Substitutions in a minibinder against a bacterial DinB family protein

The starting design was a 76-residue minibinder with three helices, modelled against a bacterial protein of the DinB family.

Target sequence: MGKQVNDLIEMLFASLHETLGVLSHLSDAELDDLSDHPCAMGGNVRDLLNHNIDHEQMHAGQVYSLRYGARKMQKGQVDRLMAETLRARANLIATLIGLDDRDLDGQAPDDDWTIRQVIEHTLYWERHSINDLAAIKLGRRLPADRPRAELDVTDPLAGKLLTPEPSLSKNGSAHD

Starting binder sequence: QGRLRYEDLTEAEREYLELFLDEVKEKFFDDPDDFDDDDYEVVFNHFTAYVSKYRRQGRAGDLKEMYEDVKKNFFR

Backbone model:
């Protein structure tokens, strides 16, 4: 992926971060406030935000068409995986929207992960994978059965990553 | 109100979606079987954004005009 394309992607991420920051300060009641922004088309803040979502989807279609029109480009397998990675991360982030900080460490039975632990586990293995790929790019190939060298990231859930049990009393056995 | 899913479309809207999908496959693919789930997601979301826009404008019945907008902003 070229530098200019990467710069545009970084600008889109920075803009999204700023947009979510602004939106997080809106109340549901404020969605009904009238908006004089042209994109609201005489409607309210809700109409403005829905328009902006639709507008982005419209232009994603336009970019797709410009890219693949006249069959000029084929997606490589790496490009597909990168796009799927982005969508999976977006879904994960979306599930955190509106979460109260108090809910991060709430948990059901003691043998379940908290939301914080799930996120930290996800980040740990993402970092681990990135470091492994970086080593491959530098010409190092690690044997599949070799213990990895220490990474800068420690999985806070090491030893709890097996199949979670809802309750130990259900089976009468520990299985970690 | 969430984003439109396939089941949120009327029968008439789905007929136009099928026409759009067929046209995309015809124009962009030598083998229509190369059209995959990633292609569908982008094309579907492009189409349904116009459905959503027209519904918000009180023009849900203007499907022929909507479809011309969909094509104009896709096949340029």
């Amino acid at each position: 992926m070229g530098k200019q394309v990467n710069d545009l992607i970084e600008m889109l991420f920075a803009s999204l971060h700023e947009t979510l920051g602004v939106l997080s300060h809106l109340s549901d009641a404020e969605l009904d406030d009238l908006s004089d922004h042209p994109c609201a088309m005489g409607g309210n803040v809700r109409d403005l935000l829905n328009h902006n979502i639709d507008h982005e989807q419209m232009h994603a279609g336009q970019v797709y068409s410009l890219r693949y029109g006249a069959r000029k480009m084929q997606k490589g397998q790496v490009d597909r995986l990168m796009a799927e990675t982005l969508r999976a991360r977006a879904n994960l982030i979306a599930t955190l929207i509106g979460l109260d900080d108090r809910d991060l460490d709430g948990q059901a039975p003691d043998d379940d992960w908290t939301i914080r632990q799930v996120i930290e586990h996800t980040l740990y293995w993402e970092r681990h994978s990135i470091n492994d790929l970086a080593a491959i790019k530098l010409g190092r190939r690690l044997p599949a059965d070799r213990p990895r060298a220490e990474l800068d990231v420690t999985d806070p859930l090491a030893g709890k990553l097996l199949t979670p049990e809802p309750s130990l009393s259900k089976n009468g056995s520990a299985h970690d | 109100q969430g984003r439109l899913r396939y089941e949120d479309l009327t029968e008439a809207e789905r007929e136009y979606l099928e026409l759009f999908l067929d046209e995309v496959k015809e124009k962009f693919f030598d083998d229509p079987d190369d059209f995959d789930d990633d292609d569908y997601e982008v094309v579907f979301n492009h189409f349904t954004a116009y459905v959503s826009k027209y519904r918000r404008q009180g023009r849900a019945g203007d499907l022929k005009e909507m479809y011309e907008d969909v094509k104009k902003n896709f096949f340029r």

The binder's second helix lay along a target helix running through Asp54, Met58, Gly61 and Tyr64. At one end, the binder's Phe28 and Phe74 packed around target Tyr64 and Ser65, while its acidic residues paired with target Lys75, Arg80 and Arg87. At the other, the binder's Arg3 and Arg56 reached target Asn50 and Asp54.

All structures and effects described here came from computation, and none was measured in an experiment. Each step was made on the running best, at first the starting design, and compared with it.

The first step was Glu26Tyr/Glu41Ser. The binder's Glu26, in the first helix, grazed target Arg71, and its Glu41, in the second, formed a salt bridge with target Arg87. With these substitutions, predicted binding came out about equal to the running best, which was retained. Neither new residue kept a steady contact. The lost bridge may have been worth little, as is common for ion pairs exposed to water.

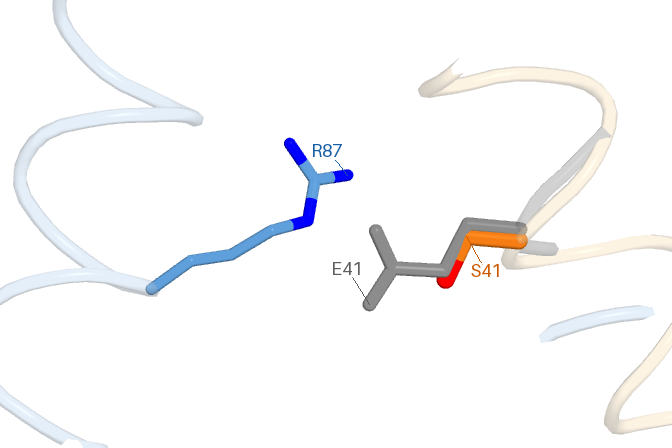
The binder's Glu41Ser beside target Arg87, with the old side chain gray, the new one orange and the target blue, as in all the close-ups. Here and below, any dashes link polar atoms that lie close in one sampled model; the discussion ignores those that don't recur across predictions.

The second step was Phe28Lys/Asp30Ala/Arg56Lys. The binder's Phe28, at the end of the first helix, packed against target Tyr64, Ser65 and Tyr68. Its loop residue Asp30 had no steady partner, and its Arg56, in the second helix, touched target Asn50 and paired with Asp54. Carrying these changes, the design was predicted to be a weaker binder than the running best and was dropped. It could not be placed reliably on the target. A charged lysine would be a poor substitute for a ring among tyrosines, although the other substitutions may have contributed.

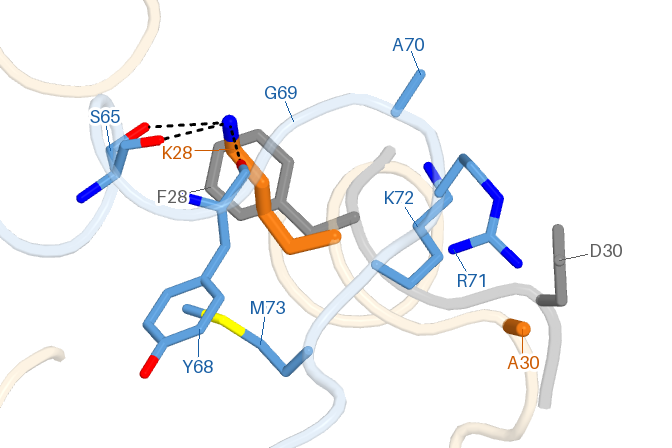
The binder's Phe28Lys/Asp30Ala with target Ser65 and the stretch from Tyr68 to Met73.

The third step was Phe28His/Tyr40Phe/His46Phe. Besides Phe28, it altered the binder's second helix at Tyr40, which made no steady contact, and His46, which lay on target Met58 and Gly61 and hydrogen-bonded to the Met58 backbone. The variant was expected to bind the target less avidly and was set aside. His28 hydrogen-bonded to target Ser65 and packed against Tyr68 and Gly69, but no longer Tyr64. Phe40 stayed out of contact, Phe46 kept the packing without the hydrogen bond, and the binder's Asn73 gained a backbone hydrogen bond with target Gln62. The new polar contacts perhaps failed to repay the lost aromatic packing.

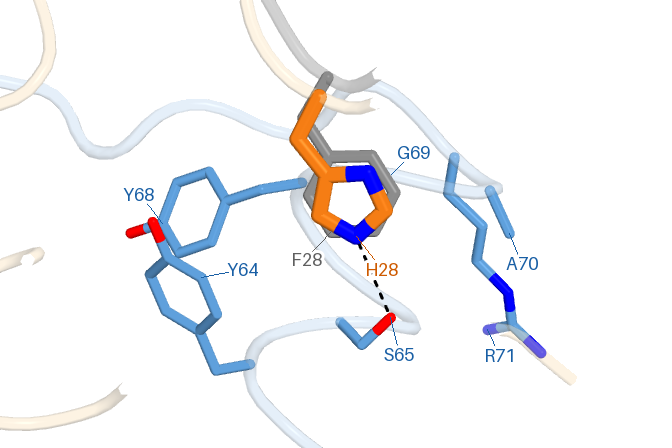
The binder's Phe28His with target Tyr64, Ser65, Tyr68, Gly69, Ala70 and Arg71.

The fourth step was Glu26Ala/Phe74Tyr. The binder's Glu26 only brushed target Arg71, whereas its Phe74, in the third helix, rested on target Gly61, Tyr64 and Ser65, with a backbone hydrogen bond to Ser65. Computed binding came out weaker than for the running best, and the pair was discarded. No dependable pose emerged. Since Glu26 had already been replaced without apparent cost, the likelier cause was the tyrosine hydroxyl, which may have lacked room or a partner.

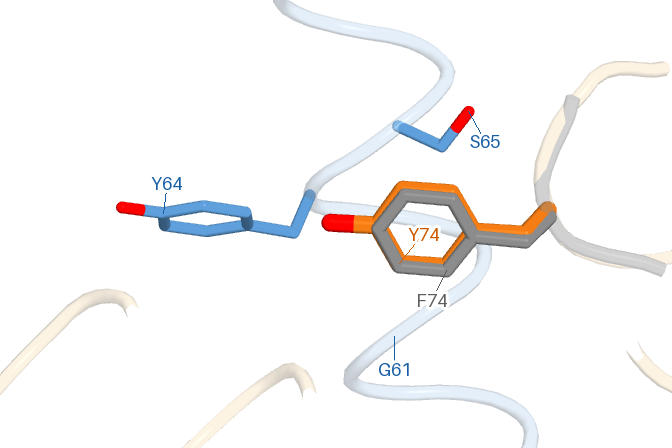
The binder's Phe74Tyr with target Gly61, Tyr64 and Ser65.

The fifth step, Phe28Val/Phe29Tyr, changed the binder's ring on target Tyr64, Ser65 and Tyr68, along with its loop neighbor, which lightly touched target Tyr64 and Arg71. Carrying both, the design was probably a weaker binder, according to the prediction, and it was not kept. Its position on the target was uncertain. Valine is hydrophobic, but it is short and branched and plausibly could not cover the same surface as phenylalanine.

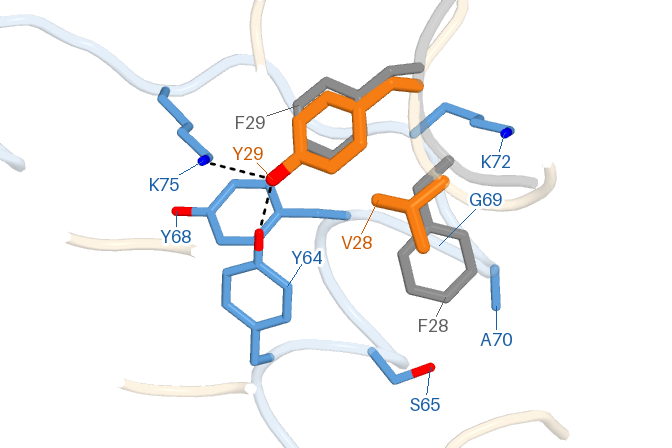
The binder's Phe28Val/Phe29Tyr with target residues including Tyr64, Ser65, Tyr68 and Lys75.

The sixth step was Asp38Glu/Asn73Asp. The binder's Asp38, early in the second helix, paired with target Arg87 but also sat near the like charge of Glu84. Its Asn73, in the third helix, skimmed target Gln62. With these substitutions, the binder was expected to bind just as before, so the running best stood. Glu38 bridged to target Lys75 and Arg87, while Asp73 still only skimmed Gln62. Additional ion pairing here seemed to offer little.

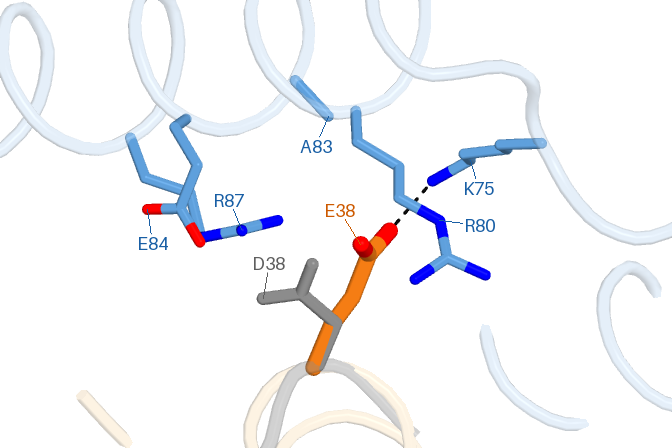
The binder's Asp38Glu with target Lys75, Arg80, Ala83, Glu84 and Arg87.

The seventh step was Arg3Leu/Phe28Leu/Asp38Gly. The binder's Arg3, in the N-terminal loop, hydrogen-bonded to target Asn50, packed against Ile53 and paired with Asp54. Its Phe28 lay by the target tyrosines, and its Asp38 paired with target Arg87. Predicted binding came out weaker than for the running best, and the set was dropped. There was no trustworthy pose to inspect. Leucine lacks the flat face of phenylalanine and glycine tends to loosen a helix, but neither could be singled out.

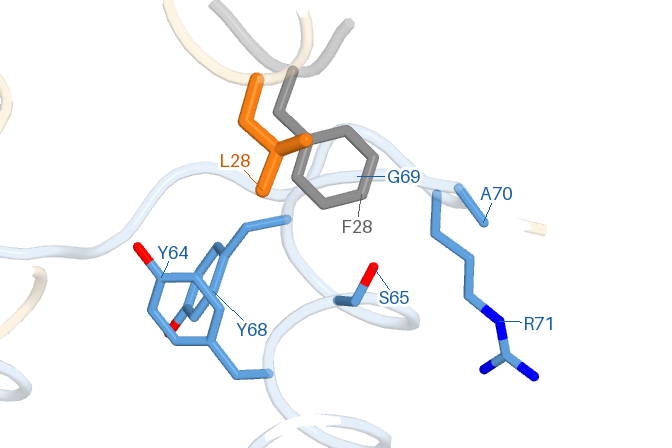
The binder's Phe28Leu with target Tyr64, Ser65, Tyr68, Gly69, Ala70 and Arg71.

The eighth step was Lys27Glu/Phe28Leu/His46Phe. The binder's Lys27, in the first helix, made a backbone hydrogen bond with target Arg71, next to the Phe28 patch, and its His46 covered target Met58 and Gly61. Carrying these, the design was modelled as a weaker binder and was left behind. Again it found no convincing placement. Every variant lacking Phe28 had fared worse, which suggested that the ring mattered, though it was never changed alone.

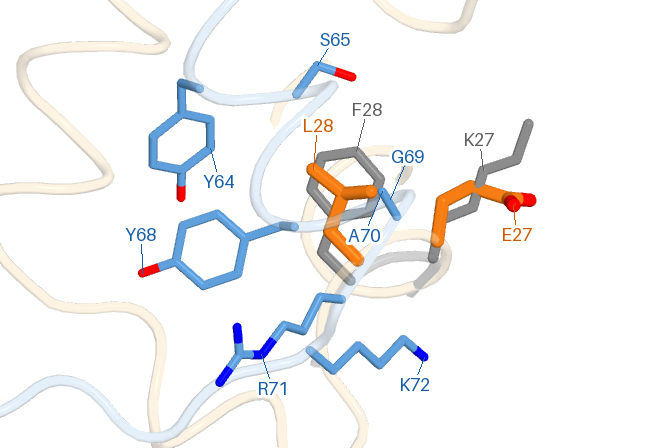
The binder's Phe28Leu/Lys27Glu with target Tyr64, Ser65 and the stretch from Tyr68 to Lys72.

The ninth step, Lys27Asp/His46Phe, changed the binder's residues at target Arg71 and Met58 while leaving Phe28 in place. The prediction was that it would bind less avidly, and it was discarded. Its pose was unreliable, so contacts could not explain the result. Phe46 had been accommodated in the third step, which pointed tentatively to the acid at position 27, as aspartate is a poor helix former.

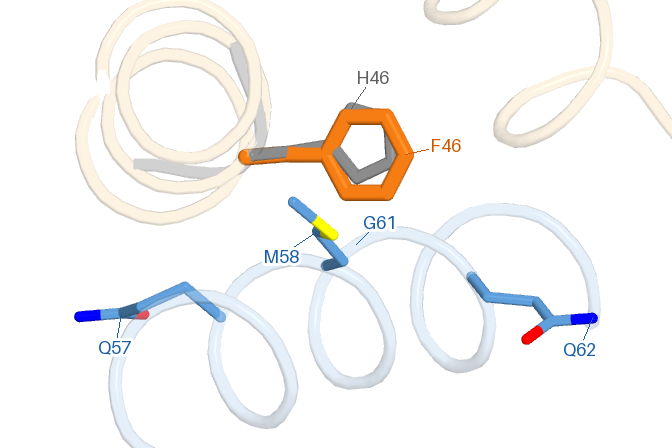
The binder's His46Phe, laid onto the earlier design's pose, with target Gln57, Met58, Gly61 and Gln62.

The tenth step was Asp30Lys/Tyr50Leu. The binder's Asp30 had no steady target contact, and its Tyr50, in the second helix, packed against target Met58. With this pair, computed binding came out weaker, and the running best stayed. The complex could not be modelled with confidence. Methionine sits well against aromatic rings, so leucine may have been an inadequate partner, but the charge reversal could also have disturbed the binder's loop.

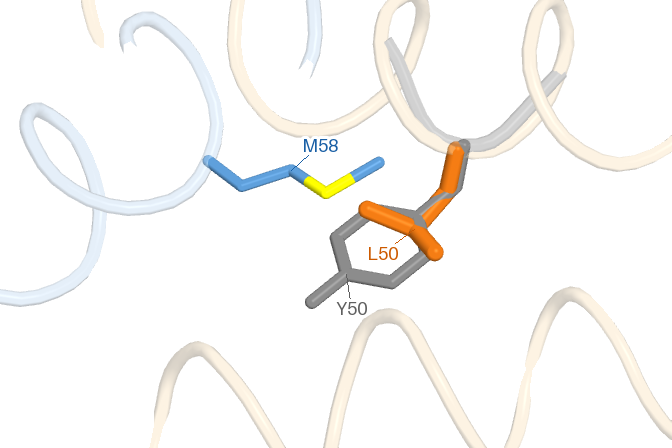
The binder's Tyr50Leu, laid onto the earlier design's pose, with target Met58.

The eleventh step was Arg3Leu/His46Phe/Lys53Glu. The binder's Arg3 met target Asn50, Ile53 and Asp54, while its His46 and Lys53, both in the second helix, flanked target Met58. Carrying all three, the design was predicted to be a stronger binder and became the running best. Leu3 packed against target Asn50 and Ile53, and Phe46 against Met58 and Gly61. Glu53 stayed on Met58 and packed against and hydrogen-bonded to target His51, despite the nearby negative charge of Asp54. The binder's Arg56 also gained contact with target Asp47.

Nonpolar cover for target Ile53 and Met58, together with the bond to His51, probably outweighed the polar contacts given up. No substitution could take sole credit. Leu3 and Phe46 had both appeared in poorer variants, showing how much the accompanying changes can matter.

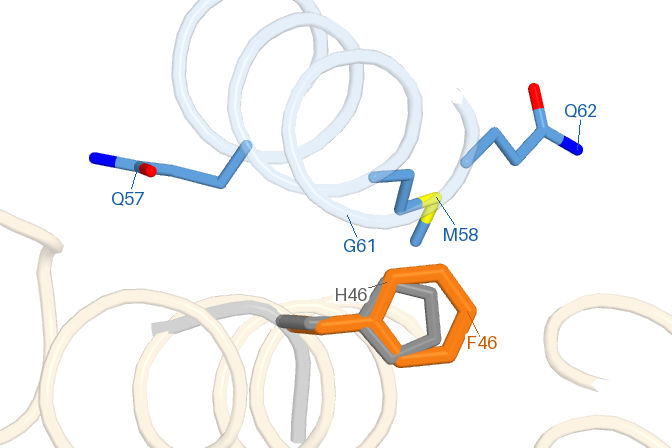
The binder's His46Phe with target Gln57, Met58, Gly61 and Gln62.

The twelfth step was Gln1Met/Phe74Ile. The binder's N-terminal Gln1 made a backbone hydrogen bond with target Gln57, and its Phe74 lay on target Gly61, Tyr64 and Ser65. The variant was expected to bind about as avidly as the running best and was not adopted. Met1 brushed target Gln57, Ala90 and Asn91. Ile74 kept the backbone bond to Ser65 but lost the packing. The ring thus seemed dispensable, at least alongside Met1, and the earlier trouble with tyrosine may have reflected added bulk or polarity.

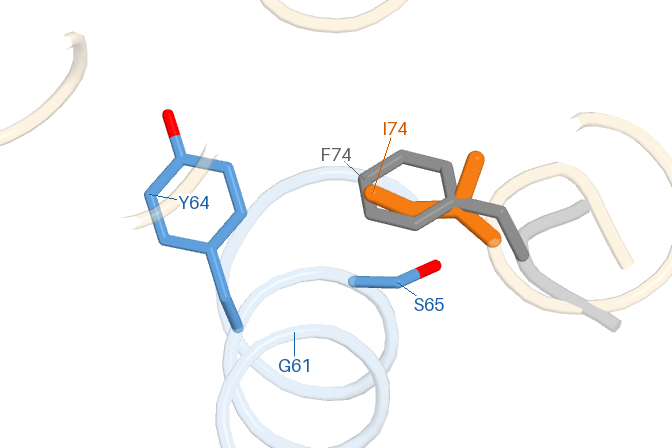
The binder's Phe74Ile with target Gly61, Tyr64 and Ser65.

The thirteenth step was Gln1Met/Val43Ile, changing the binder's terminal contact with target Gln57 and a second-helix valine that packed against target Tyr64. With these, predicted binding came out stronger, and the variant became the running best. Met1 only grazed target Gln57, while Ile43 remained on Tyr64. The extra carbon of isoleucine may have filled the space beside that ring more snugly, although a contribution from Met1 could not be excluded.

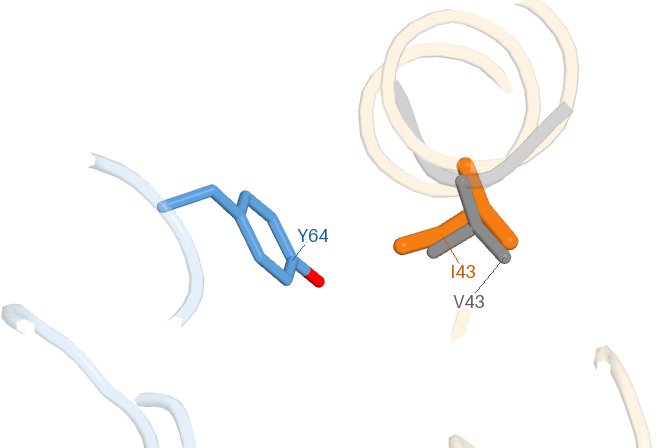
The binder's Val43Ile with target Tyr64.

The fourteenth step was Leu3Phe/Ser52Ala/Arg56Lys. The binder's Leu3 lay on target Asn50 and Ile53. In its second helix, Ser52 hydrogen-bonded to target Asp54, and Arg56 paired with that same aspartate while packing against Asp47 and Asn50. Carrying these changes, the design was predicted to be a far weaker binder and was dropped. Phe3 shifted to target Gln57, and Ala52 hardly touched Asp54. Lys56 kept the salt bridge and bonded to the target Asn50 backbone, but lost the packing. The binder's Glu41 also lost target Arg87, and its own Gln57 lost target Met41. Such scattered losses suggested that disturbing the cluster around Asp54 had unsettled the wider interface.

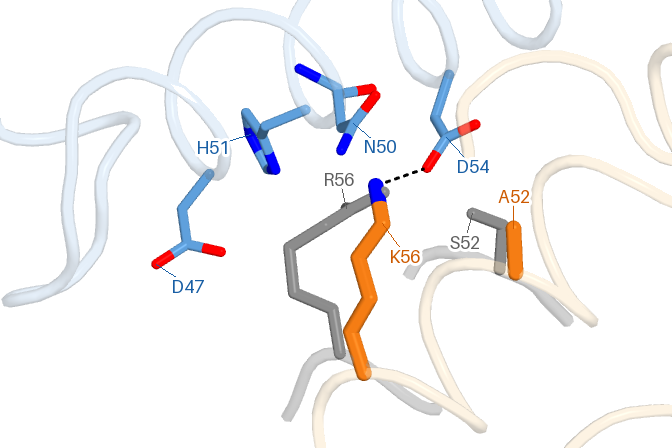
The binder's Arg56Lys/Ser52Ala with target Asp47, Asn50, His51 and Asp54.

The fifteenth step was Ala12Glu/Asp38Phe. The binder's Ala12, in the first helix, had no steady target contact, and its Asp38 paired with target Arg87 close to Glu84. With this pair, the binder was expected to bind more avidly, and it took over as the running best. Glu12 made no steady contact, whereas Phe38 packed against target Tyr64 and Arg87. A ring can lie against both tyrosine and the flat end of arginine without being repelled by Glu84, which could explain why this variant gained where the one with glutamate at position 38 had not.

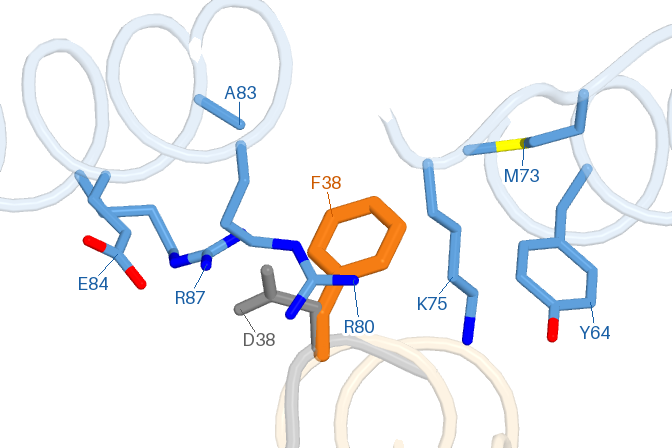
The binder's Asp38Phe with target residues including Tyr64, Lys75, Glu84 and Arg87.

The sixteenth step was Asp36Lys/Phe38Asp. The binder's loop residue Asp36 formed salt bridges with target Lys75 and Arg80, and its Phe38 lay on target Tyr64 and Arg87. Computed binding came out weaker than for the running best, and the pair was discarded. Lys36 merely packed against target Arg80. Asp38 paired with target Lys75 and Arg80 but was again close to Glu84, and the binder's Asp39 gained a bridge to Arg80. These ion pairs apparently did not make up for losing the ring and placing a positive charge in a basic patch.

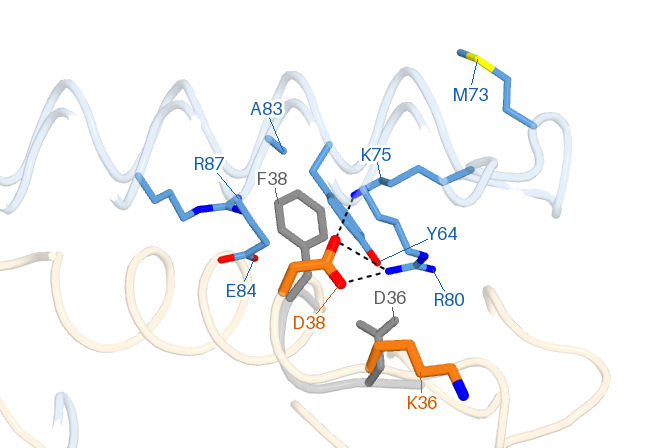
The binder's Phe38Asp/Asp36Lys with target residues including Tyr64, Lys75, Arg80, Glu84 and Arg87.

The best design overall was that of the fifteenth step, carrying Gln1Met/Arg3Leu/Ala12Glu/Asp38Phe/Val43Ile/His46Phe/Lys53Glu. It was predicted to bind far more strongly than the starting design, with a confidently modelled interface.

Final binder sequence: MGLLRYEDLTEEEREYLELFLDEVKEKFFDDPDDFDDFDYEVIFNFFTAYVSEYRRQGRAGDLKEMYEDVKKNFFR

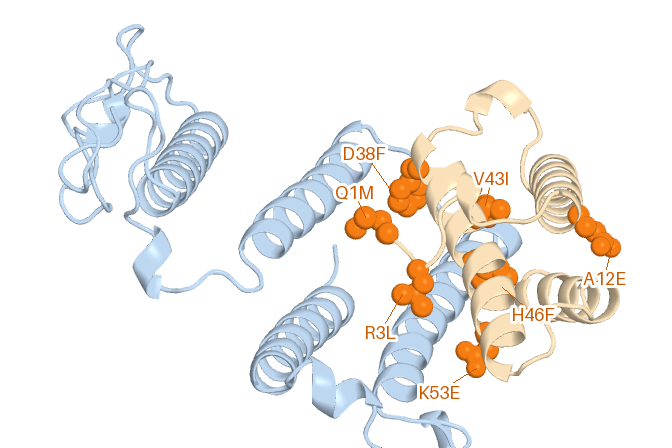
The whole final complex, with the target pale blue, the binder pale orange and the side chains that differ from the start as orange spheres.

The predictions favored a binder that covered the target helix with nonpolar side chains. Around target Tyr64, Ser65 and Tyr68, this meant phenylalanine at binder positions 28 and 38, with Val42 and Ile43 alongside, while position 74 accepted phenylalanine or isoleucine. Over target Met58 and Gly61 it meant the rings of Phe46 and Tyr50, and at target Ile53 it meant Leu3. The favored polar contacts were the binder's Ser52 and Arg56 on target Asp54, its Glu53 on target His51, and its Asp36 and Asp39 facing the basic patch of target Lys75 and Arg80.

The predictions disfavored variants that replaced the binder's Phe28 or Tyr50, put an acid at position 27, lysine at 36 or tyrosine at 74, or altered Leu3, Ser52 and Arg56 together. Because substitutions always came in groups, these preferences remained inferences, but close packing generally appeared to be worth more on this target than extra salt bridges.